A histidine on one of the target's helices is the landmark of this site: the starting binder meets it with a glutamate, a tyrosine and its own backbone. The target is a SnoaL-like domain-containing protein from Gammaproteobacteria, and the binder is a 76-residue minibinder with three helices.

Target sequence: MTIEKAREEGDLSLENGEYEPILLKIREFYRELTTEGLAELGEIYHQDIHFIDPASSHHGLSALHRYFSHSLENLSYCRFDISDIHTFRGGATMFWTMHYAHPSLKRNAPLTLAGCSHLLFADNKVIYHRDYYDMGAMLYQHVPLLGSLINYLKSRLKT

Starting binder: PSAAERAEIERFIRLAERLIRYAEREMERLRRRAVARGEDAEEYDGEGGGWEMNLYREAYNLLQAILAELQRLLAQ

Predicted starting complex, target first:
Amino acid sequence: MTIEKAREEGDLSLENGEYEPILLKIREFYRELTTEGLAELGEIYHQDIHFIDPASSHHGLSALHRYFSHSLENLSYCRFDISDIHTFRGGATMFWTMHYAHPSLKRNAPLTLAGCSHLLFADNKVIYHRDYYDMGAMLYQHVPLLGSLINYLKSRLKT
Amino acid sequence: PSAAERAEIERFIRLAERLIRYAEREMERLRRRAVARGEDAEEYDGEGGGWEMNLYREAYNLLQAILAELQRLLAQ
Repeated sequence: MTIEKAREEGDLSLENGEYEPILLKIREFYRELTTEGLAELGEIYHQDIHFIDPASSHHGLSALHRYFSHSLENLSYCRFDISDIHTFRGGATMFWTMHYAHPSLKRNAPLTLAGCSHLLFADNKVIYHRDYYDMGAMLYQHVPLLGSLINYLKSRLKT
Repeated sequence: PSAAERAEIERFIRLAERLIRYAEREMERLRRRAVARGEDAEEYDGEGGGWEMNLYREAYNLLQAILAELQRLLAQ
């Protein structure tokens, strides 16, 4: 089911626009994101979820479960501090800071990533979730000397 | 470009090539760990990997574009 079709069928109803229960579940789920917590994925996400981030797109709970499982496997921890939530008809935008550590990065030092998410709701669950964050900042953290290469190219473009 | 500029571009070409190999090794490391867990390598390489795998794939693609631009500058 596409987002456009979900809207046309009224799955994104505003007449029952009580997003507080699903938003509370989202906050609890992301407060400490663990492999064990993925058992609750279906309480948050609709069976037909379309989940997008800067690098990938995933359709359905099974694919999303695999993506989260693989994403969490190598992390020492992962949690999201969700700050500003702005609701609108059929959805919400939320701003967050991800706090994580990876044993192979900077000797497991604490890392952060700021971002935001665009959510659409159907049947009191998230049916669309798109993350926006600075992919460049993440690349610099994971690829040594990439910054030097980028700075050189920038110097060739200044006029 | 001058001889000095060509030498500089060539140094950055070598850096880009080195970083491409780094990204390839990291993707292979992640793939091998997934296979060791019993997962299908082809599915893991496609949409089945995690954000870390996706991050290195994006790094690889960016570095290839950077390398192509540096090679174009050298050929002028």

That histidine, H70, belongs to a polar patch with target R66, S71, E73 and N74. A second, largely hydrophobic patch runs from target M135 to R156. None of these binders has been made or assayed, so structures and binding effects alike are predictions. Each mutant is compared with the working design, meaning the best so far.

## Mutant 1: positions 9, 22, 54, 55

With I9→E, Y22→W, N54→I and L55→F, predicted binding holds steady. On helix 1, E9 gains a salt bridge to target R156 and W22 reaches target V143. On helix 3, I54 loses the hydrogen bond to target S56, while F55 trades target M135 and M138 for V143. Gains and losses may cancel, and the starting design stays.

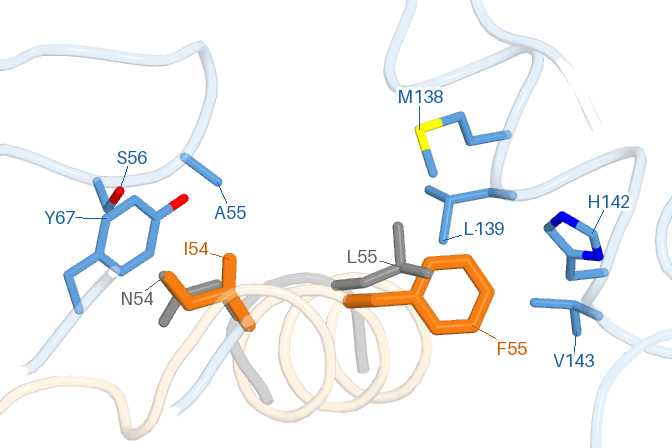
L55→F and N54→I near target A55, S56, L139, H142 and V143, with old side chains gray, new ones orange and target residues blue. Dashes in these pictures mark polar contacts in a single prediction; the text goes by what most predictions agree on, which may be fewer bonds.

## Mutant 2: position 47

E47→A is expected to leave binding as is. This helix 2 glutamate only grazes target S57 and H58, and alanine still grazes H58, so there is probably little to lose. E47 stays.

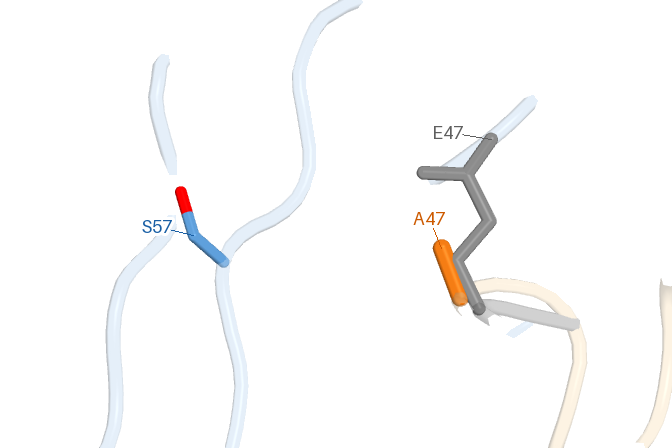
E47→A beside target S57.

## Mutant 3: position 44

The Y44→T variant keeps its predicted affinity. Threonine gives up the ring's packing against target H70, while nearby binder E47 picks up a hydrogen bond to the backbone of target S57. The ring looks dispensable, but the mutation isn't adopted.

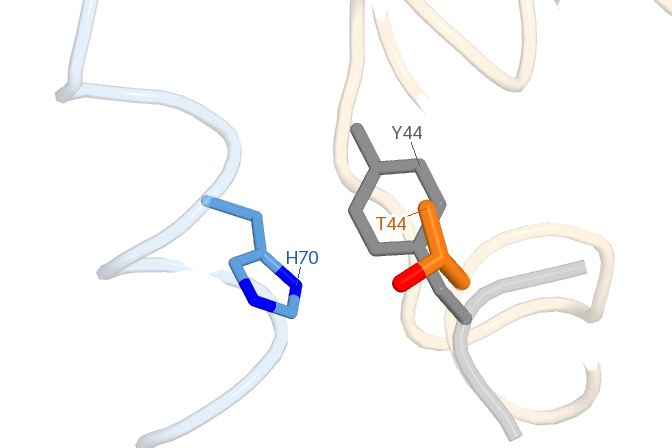
Y44→T beside target H70.

## Mutant 4: positions 44, 55

The Y44→F and L55→K pair seems to do nothing for modelled binding. Phenylalanine still lies against target H70. K55 loses target M135 and L139 but keeps M138 and hydrogen-bonds to H142, plausibly because lysine offers a greasy stem as well as a polar tip. Neither is kept.

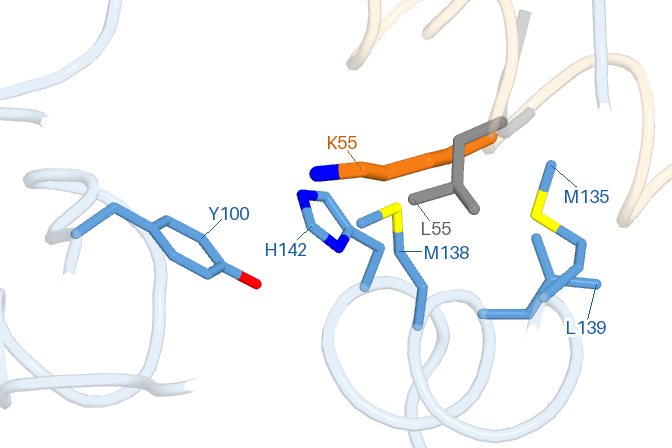
L55→K among target M135, M138, L139 and H142.

## Mutant 5: position 15

The computed affinity with L15→I about equals that of the working design. Both isomers rest on target L145 and L149 from helix 1, suggesting that this hydrophobic spot tolerates either branching pattern. Leucine stays.

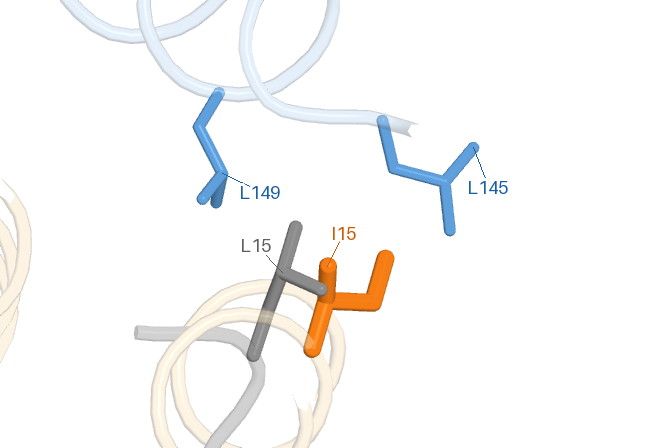
L15→I beside target L145 and L149.

## Mutant 6: positions 12, 33

Per the model, F12→R with R33→Q probably enhances recognition of the target. Both helix 1 positions keep their partners: R12 lies against target L149 and Y152, and Q33 hydrogen-bonds to target N74. Arginine's long stem can stand in for a ring, but the contacts don't explain the gain or say which mutation supplies it. Both enter the working design.

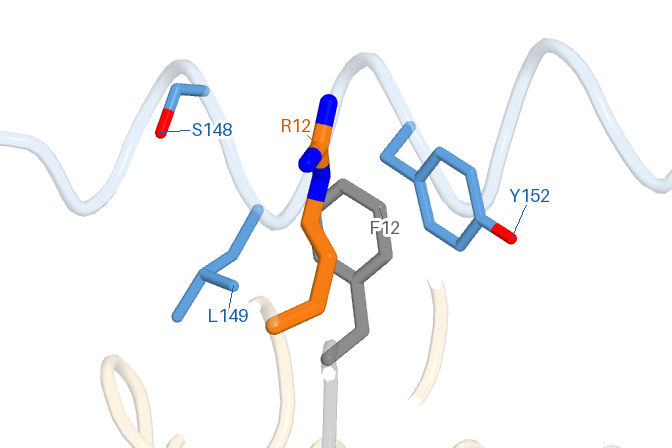
F12→R near target S148, L149 and Y152.

## Mutant 7: position 48

With G48→N, predicted binding is essentially unchanged. This helix 2 residue hydrogen-bonds to target H70 through its backbone, which asparagine can do too. Glycine stays.

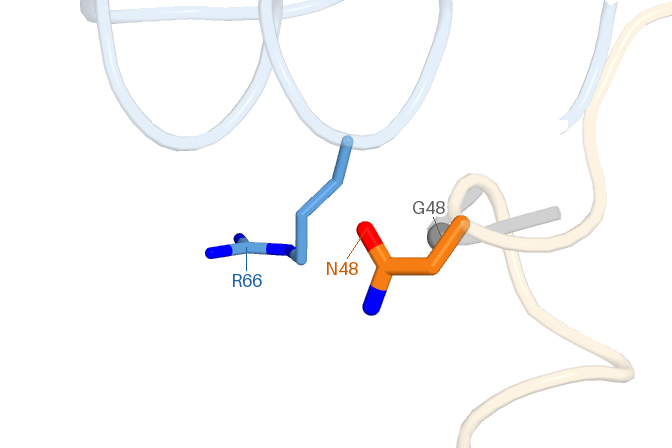
G48→N near target R66.

## Mutant 8: positions 9, 22, 37, 55

Together, I9→L, Y22→R, R37→Q and L55→I are expected to improve binding. L9 settles onto target Y152, which isoleucine only brushes. R22 gives up target V143, keeps P144 and adds a hydrogen bond to the H142 backbone. Q37 replaces a salt bridge to target E73 with a hydrogen bond and lets go of H70, while I55 loses target L139.

Elsewhere, binder W51 gains target Y67 and M98, and binder Y56 gains target H142. The benefit may partly lie in this repacking, though no mutation is isolated. All four carry forward.

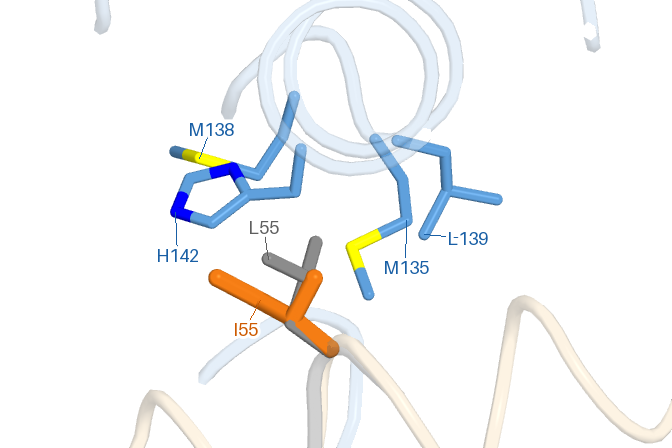
L55→I among target M135, M138, L139 and H142.

## Mutant 9: positions 15, 22, 50, 51

The variant carrying L15→I, R22→Y, G50→M and W51→I loses predicted affinity. I15 and Y22 keep the existing contacts, and M50, in the loop before helix 3, leans on target H70. The smaller I51, however, no longer reaches target M98, Y100 or M138, and its backbone hydrogen bond to S71 is gone. That makes position 51 a reasonable suspect. The set is dropped.

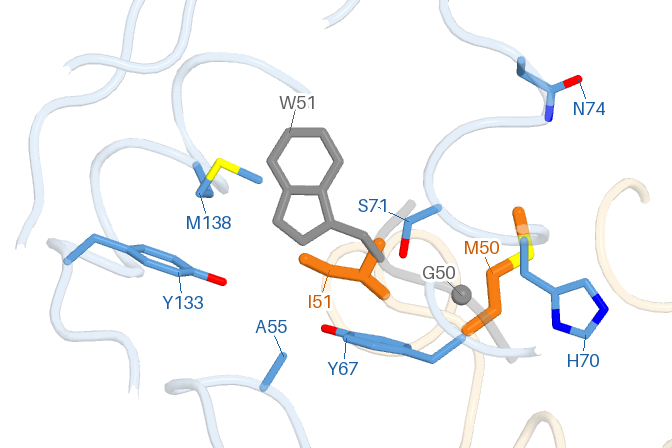
W51→I and G50→M near target Y67, H70, S71 and M138.

## Mutant 10: positions 30, 44, 50, 52

Combining L30→F, Y44→F, G50→I and E52→D seems to hurt modelled binding badly. F30 and I50 gain contacts with target N74 and S71 respectively, and D52 keeps the hydrogen bonds to target N74 and H102. F44 slips away from target H70, and binder N54 loses its bond to target S56.

Those losses hardly explain so large a drop. A β-branched residue replacing a loop glycine may strain the backbone, or the shorter aspartate may pull helix 3 out of place. Nothing is kept.

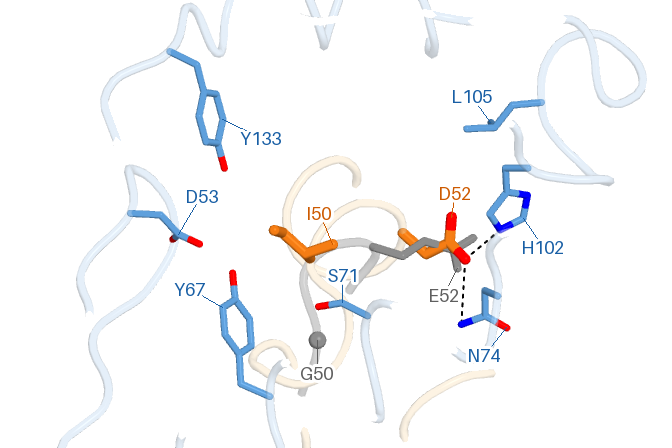
E52→D and G50→I near target S71, N74 and H102.

## Mutant 11: positions 12, 37, 59, 73

The predicted affinity conferred by R12→D, Q37→N, A59→V and L73→W trails that of the working design. Locally, each finds a target partner: D12 hydrogen-bonds to Y152 and N37 to E73, V59 meets L139 and V143, and W73 meets R156. But binder L9, L62 and I66 lose target Y152, I150 and L149 respectively, so disturbed hydrophobic packing may outweigh the additions. The set is discarded.

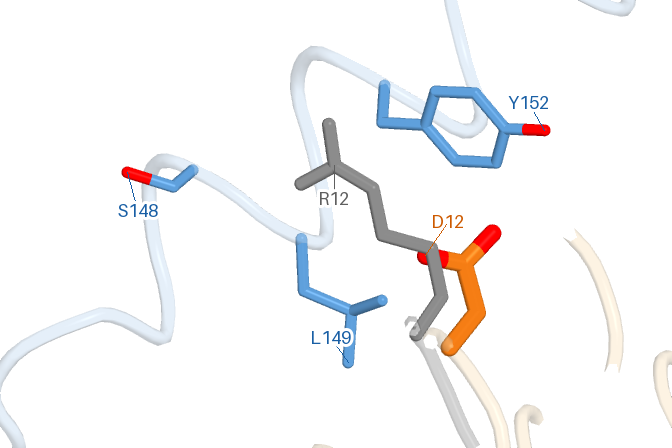
R12→D near target S148, L149 and Y152.

## Mutant 12: position 39

Per the model, E39→D probably leaves recognition intact. The shorter loop residue stops packing against target H70 but keeps its hydrogen bond there, so either acid seems adequate. E39 stays.

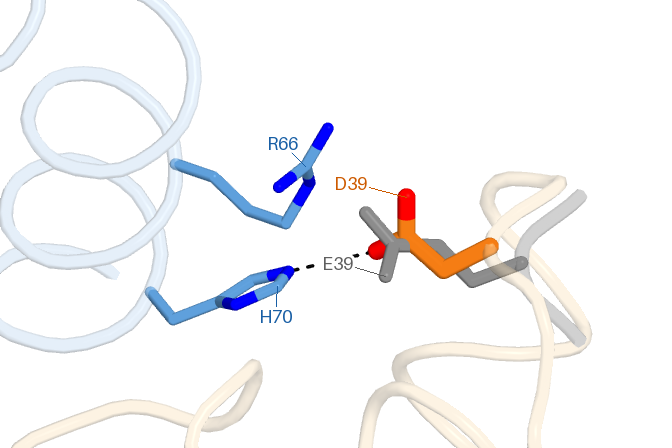
E39→D near target R66 and H70.

## Mutant 13: positions 12, 37, 51, 55

With R12→Y, Q37→R, W51→F and I55→L, predicted binding weakens. Y12 keeps arginine's partners, R37 restores the salt bridge to target E73, and L55 adds target M135 and L139. F51 loses target Y67, M98 and Y100 while gaining Y133. A poorly fitting ring at 51 or the lost charge at 12 could be responsible. None is retained.

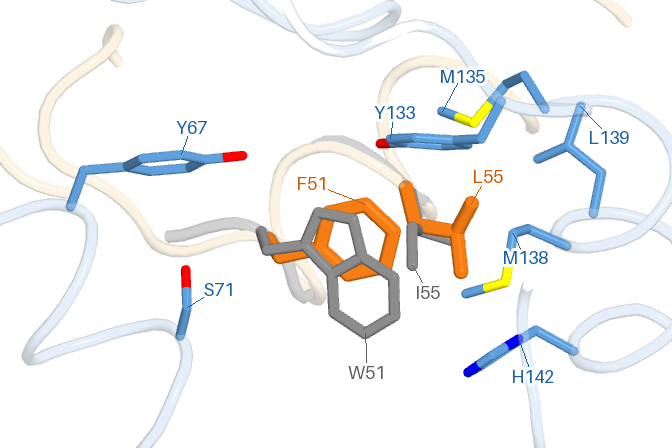
W51→F and I55→L near target Y67, S71, Y133, M138 and H142.

## Mutant 14: position 54

N54→H is expected to make little difference to binding. Asparagine hydrogen-bonds to target S56 and Y67, whereas histidine packs against them, apparently an even trade. N54 stays.

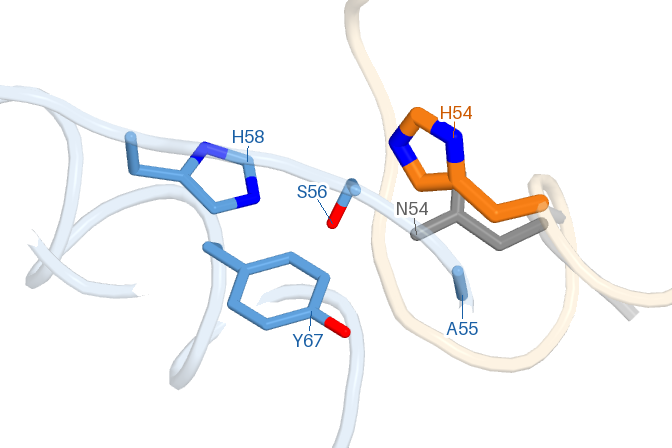
N54→H near target A55, S56, H58 and Y67.

## Mutant 15: positions 12, 39, 52, 63

The R12→Y, E39→D, E52→D and L63→A variant loses computed affinity. Y12 keeps the same target contacts, and E39→D is neutral by itself. On helix 3, D52 loses the hydrogen bond to target H102, and A63 is too small to reach target L146. Either shortening could cost binding, as could removing the arginine. The working design stands.

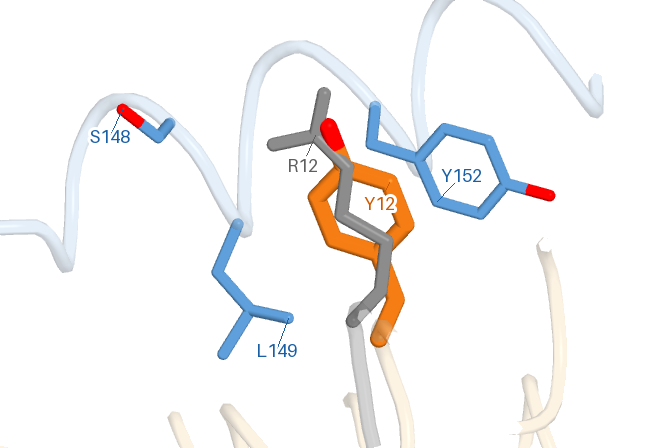
R12→Y near target S148, L149 and Y152.

## Mutant 16: position 37

The Q37→R change seems to do nothing to predicted binding. Arginine regains its salt bridge to target E73 and hydrogen bond to H70, but binder Q33 loses its own hold on E73. This reversal suggests that position 37 is not the main source of mutant 8's gain. Q37 stays.

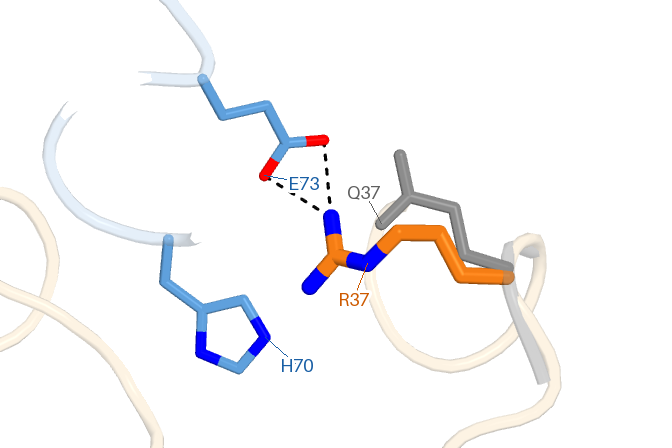
Q37→R beside target H70 and E73.

## Mutant 17: position 51

The predicted affinity conferred by W51→M exceeds that of the working design. Methionine keeps the backbone hydrogen bond to target S71 and the packing against M138, while giving up Y67, M98 and Y100. Binder I55 now reaches target L139.

Phenylalanine loses those same three partners in mutant 13, so their loss alone is unlikely to explain that result. Perhaps a flexible, unbranched chain seats helix 3 more comfortably than a ring or a β-branched residue. Here the credit goes to a single mutation, and M51 is kept.

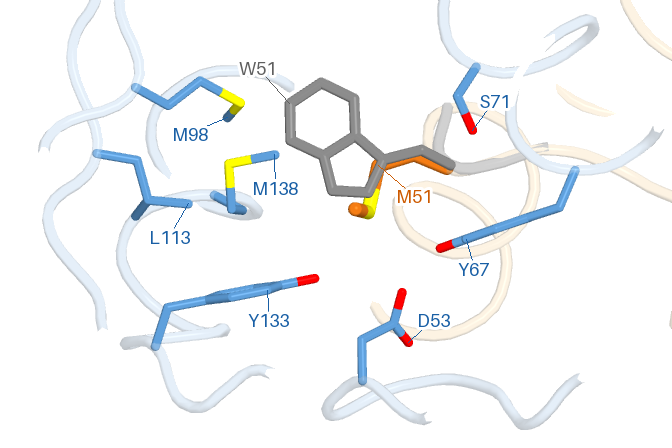
W51→M among target Y67, S71, M98 and M138.

## Mutant 18: positions 9, 22, 39, 56

Per the model, L9→R, R22→P, E39→K and Y56→F together probably impair recognition severely. R9 leaves target Y152 and puts a positive charge near target R156. P22 loses target P144, and proline is liable to distort helix 1. F56 loses target H142 and V143. K39 gains a salt bridge to target E73, apparently too little to compensate. The set is rejected.

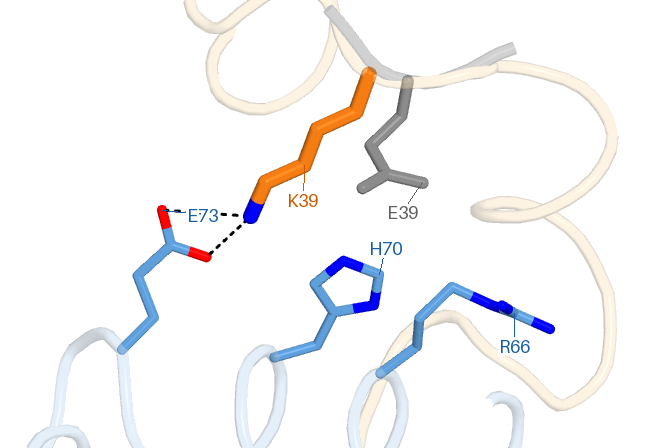
E39→K near target R66, H70 and E73.

## What this target wants

The best design overall is mutant 17, predicted to bind far better than the start, with a confidently modelled interface. It carries I9→L, F12→R, Y22→R, R33→Q, R37→Q, W51→M and L55→I.

Final binder: PSAAERAELERRIRLAERLIRRAEREMERLRRQAVAQGEDAEEYDGEGGGMEMNIYREAYNLLQAILAELQRLLAQ

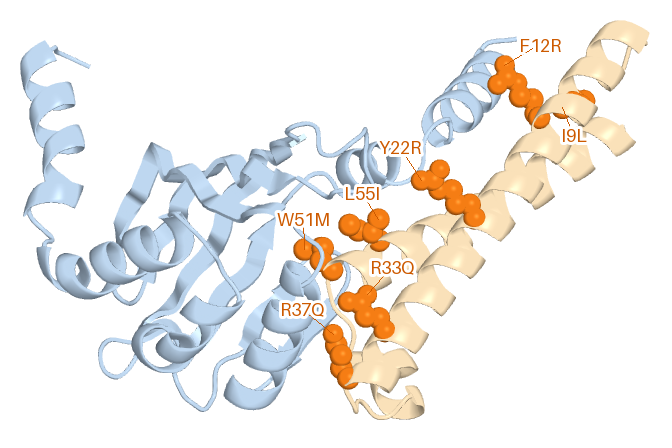
The final complex, with the target pale blue, the binder pale orange and side chains that differ from the start as orange spheres.

The predictions favor a continuous aliphatic face, with binder L9, L15, L19, L62, L63, I66 and L70 covering the target from V143 to L153. Alongside it, they favor long-stemmed arginines at 12 and 22, though both arrive with other mutations. The clearest single preference is flexible methionine at 51 against target M138, with binder I55 and Y56 extending the packing toward target H142.

At the polar patch, the favored design offers hydrogen-bonding side chains: Q33 to target N74, Q37 to target E73, E52 to target N74 and H102, and N54 to target S56. Binder E43 pairs with target R66. Prominent as target H70 looks, binder positions 39, 44 and 48 around it each tolerate a substitution.

What to avoid is less certain, because every predicted loss involves several mutations. The likely liabilities are proline within helix 1, positive charge at 9 near target R156, bulk at loop G50, and shortening of binder E52 or L63.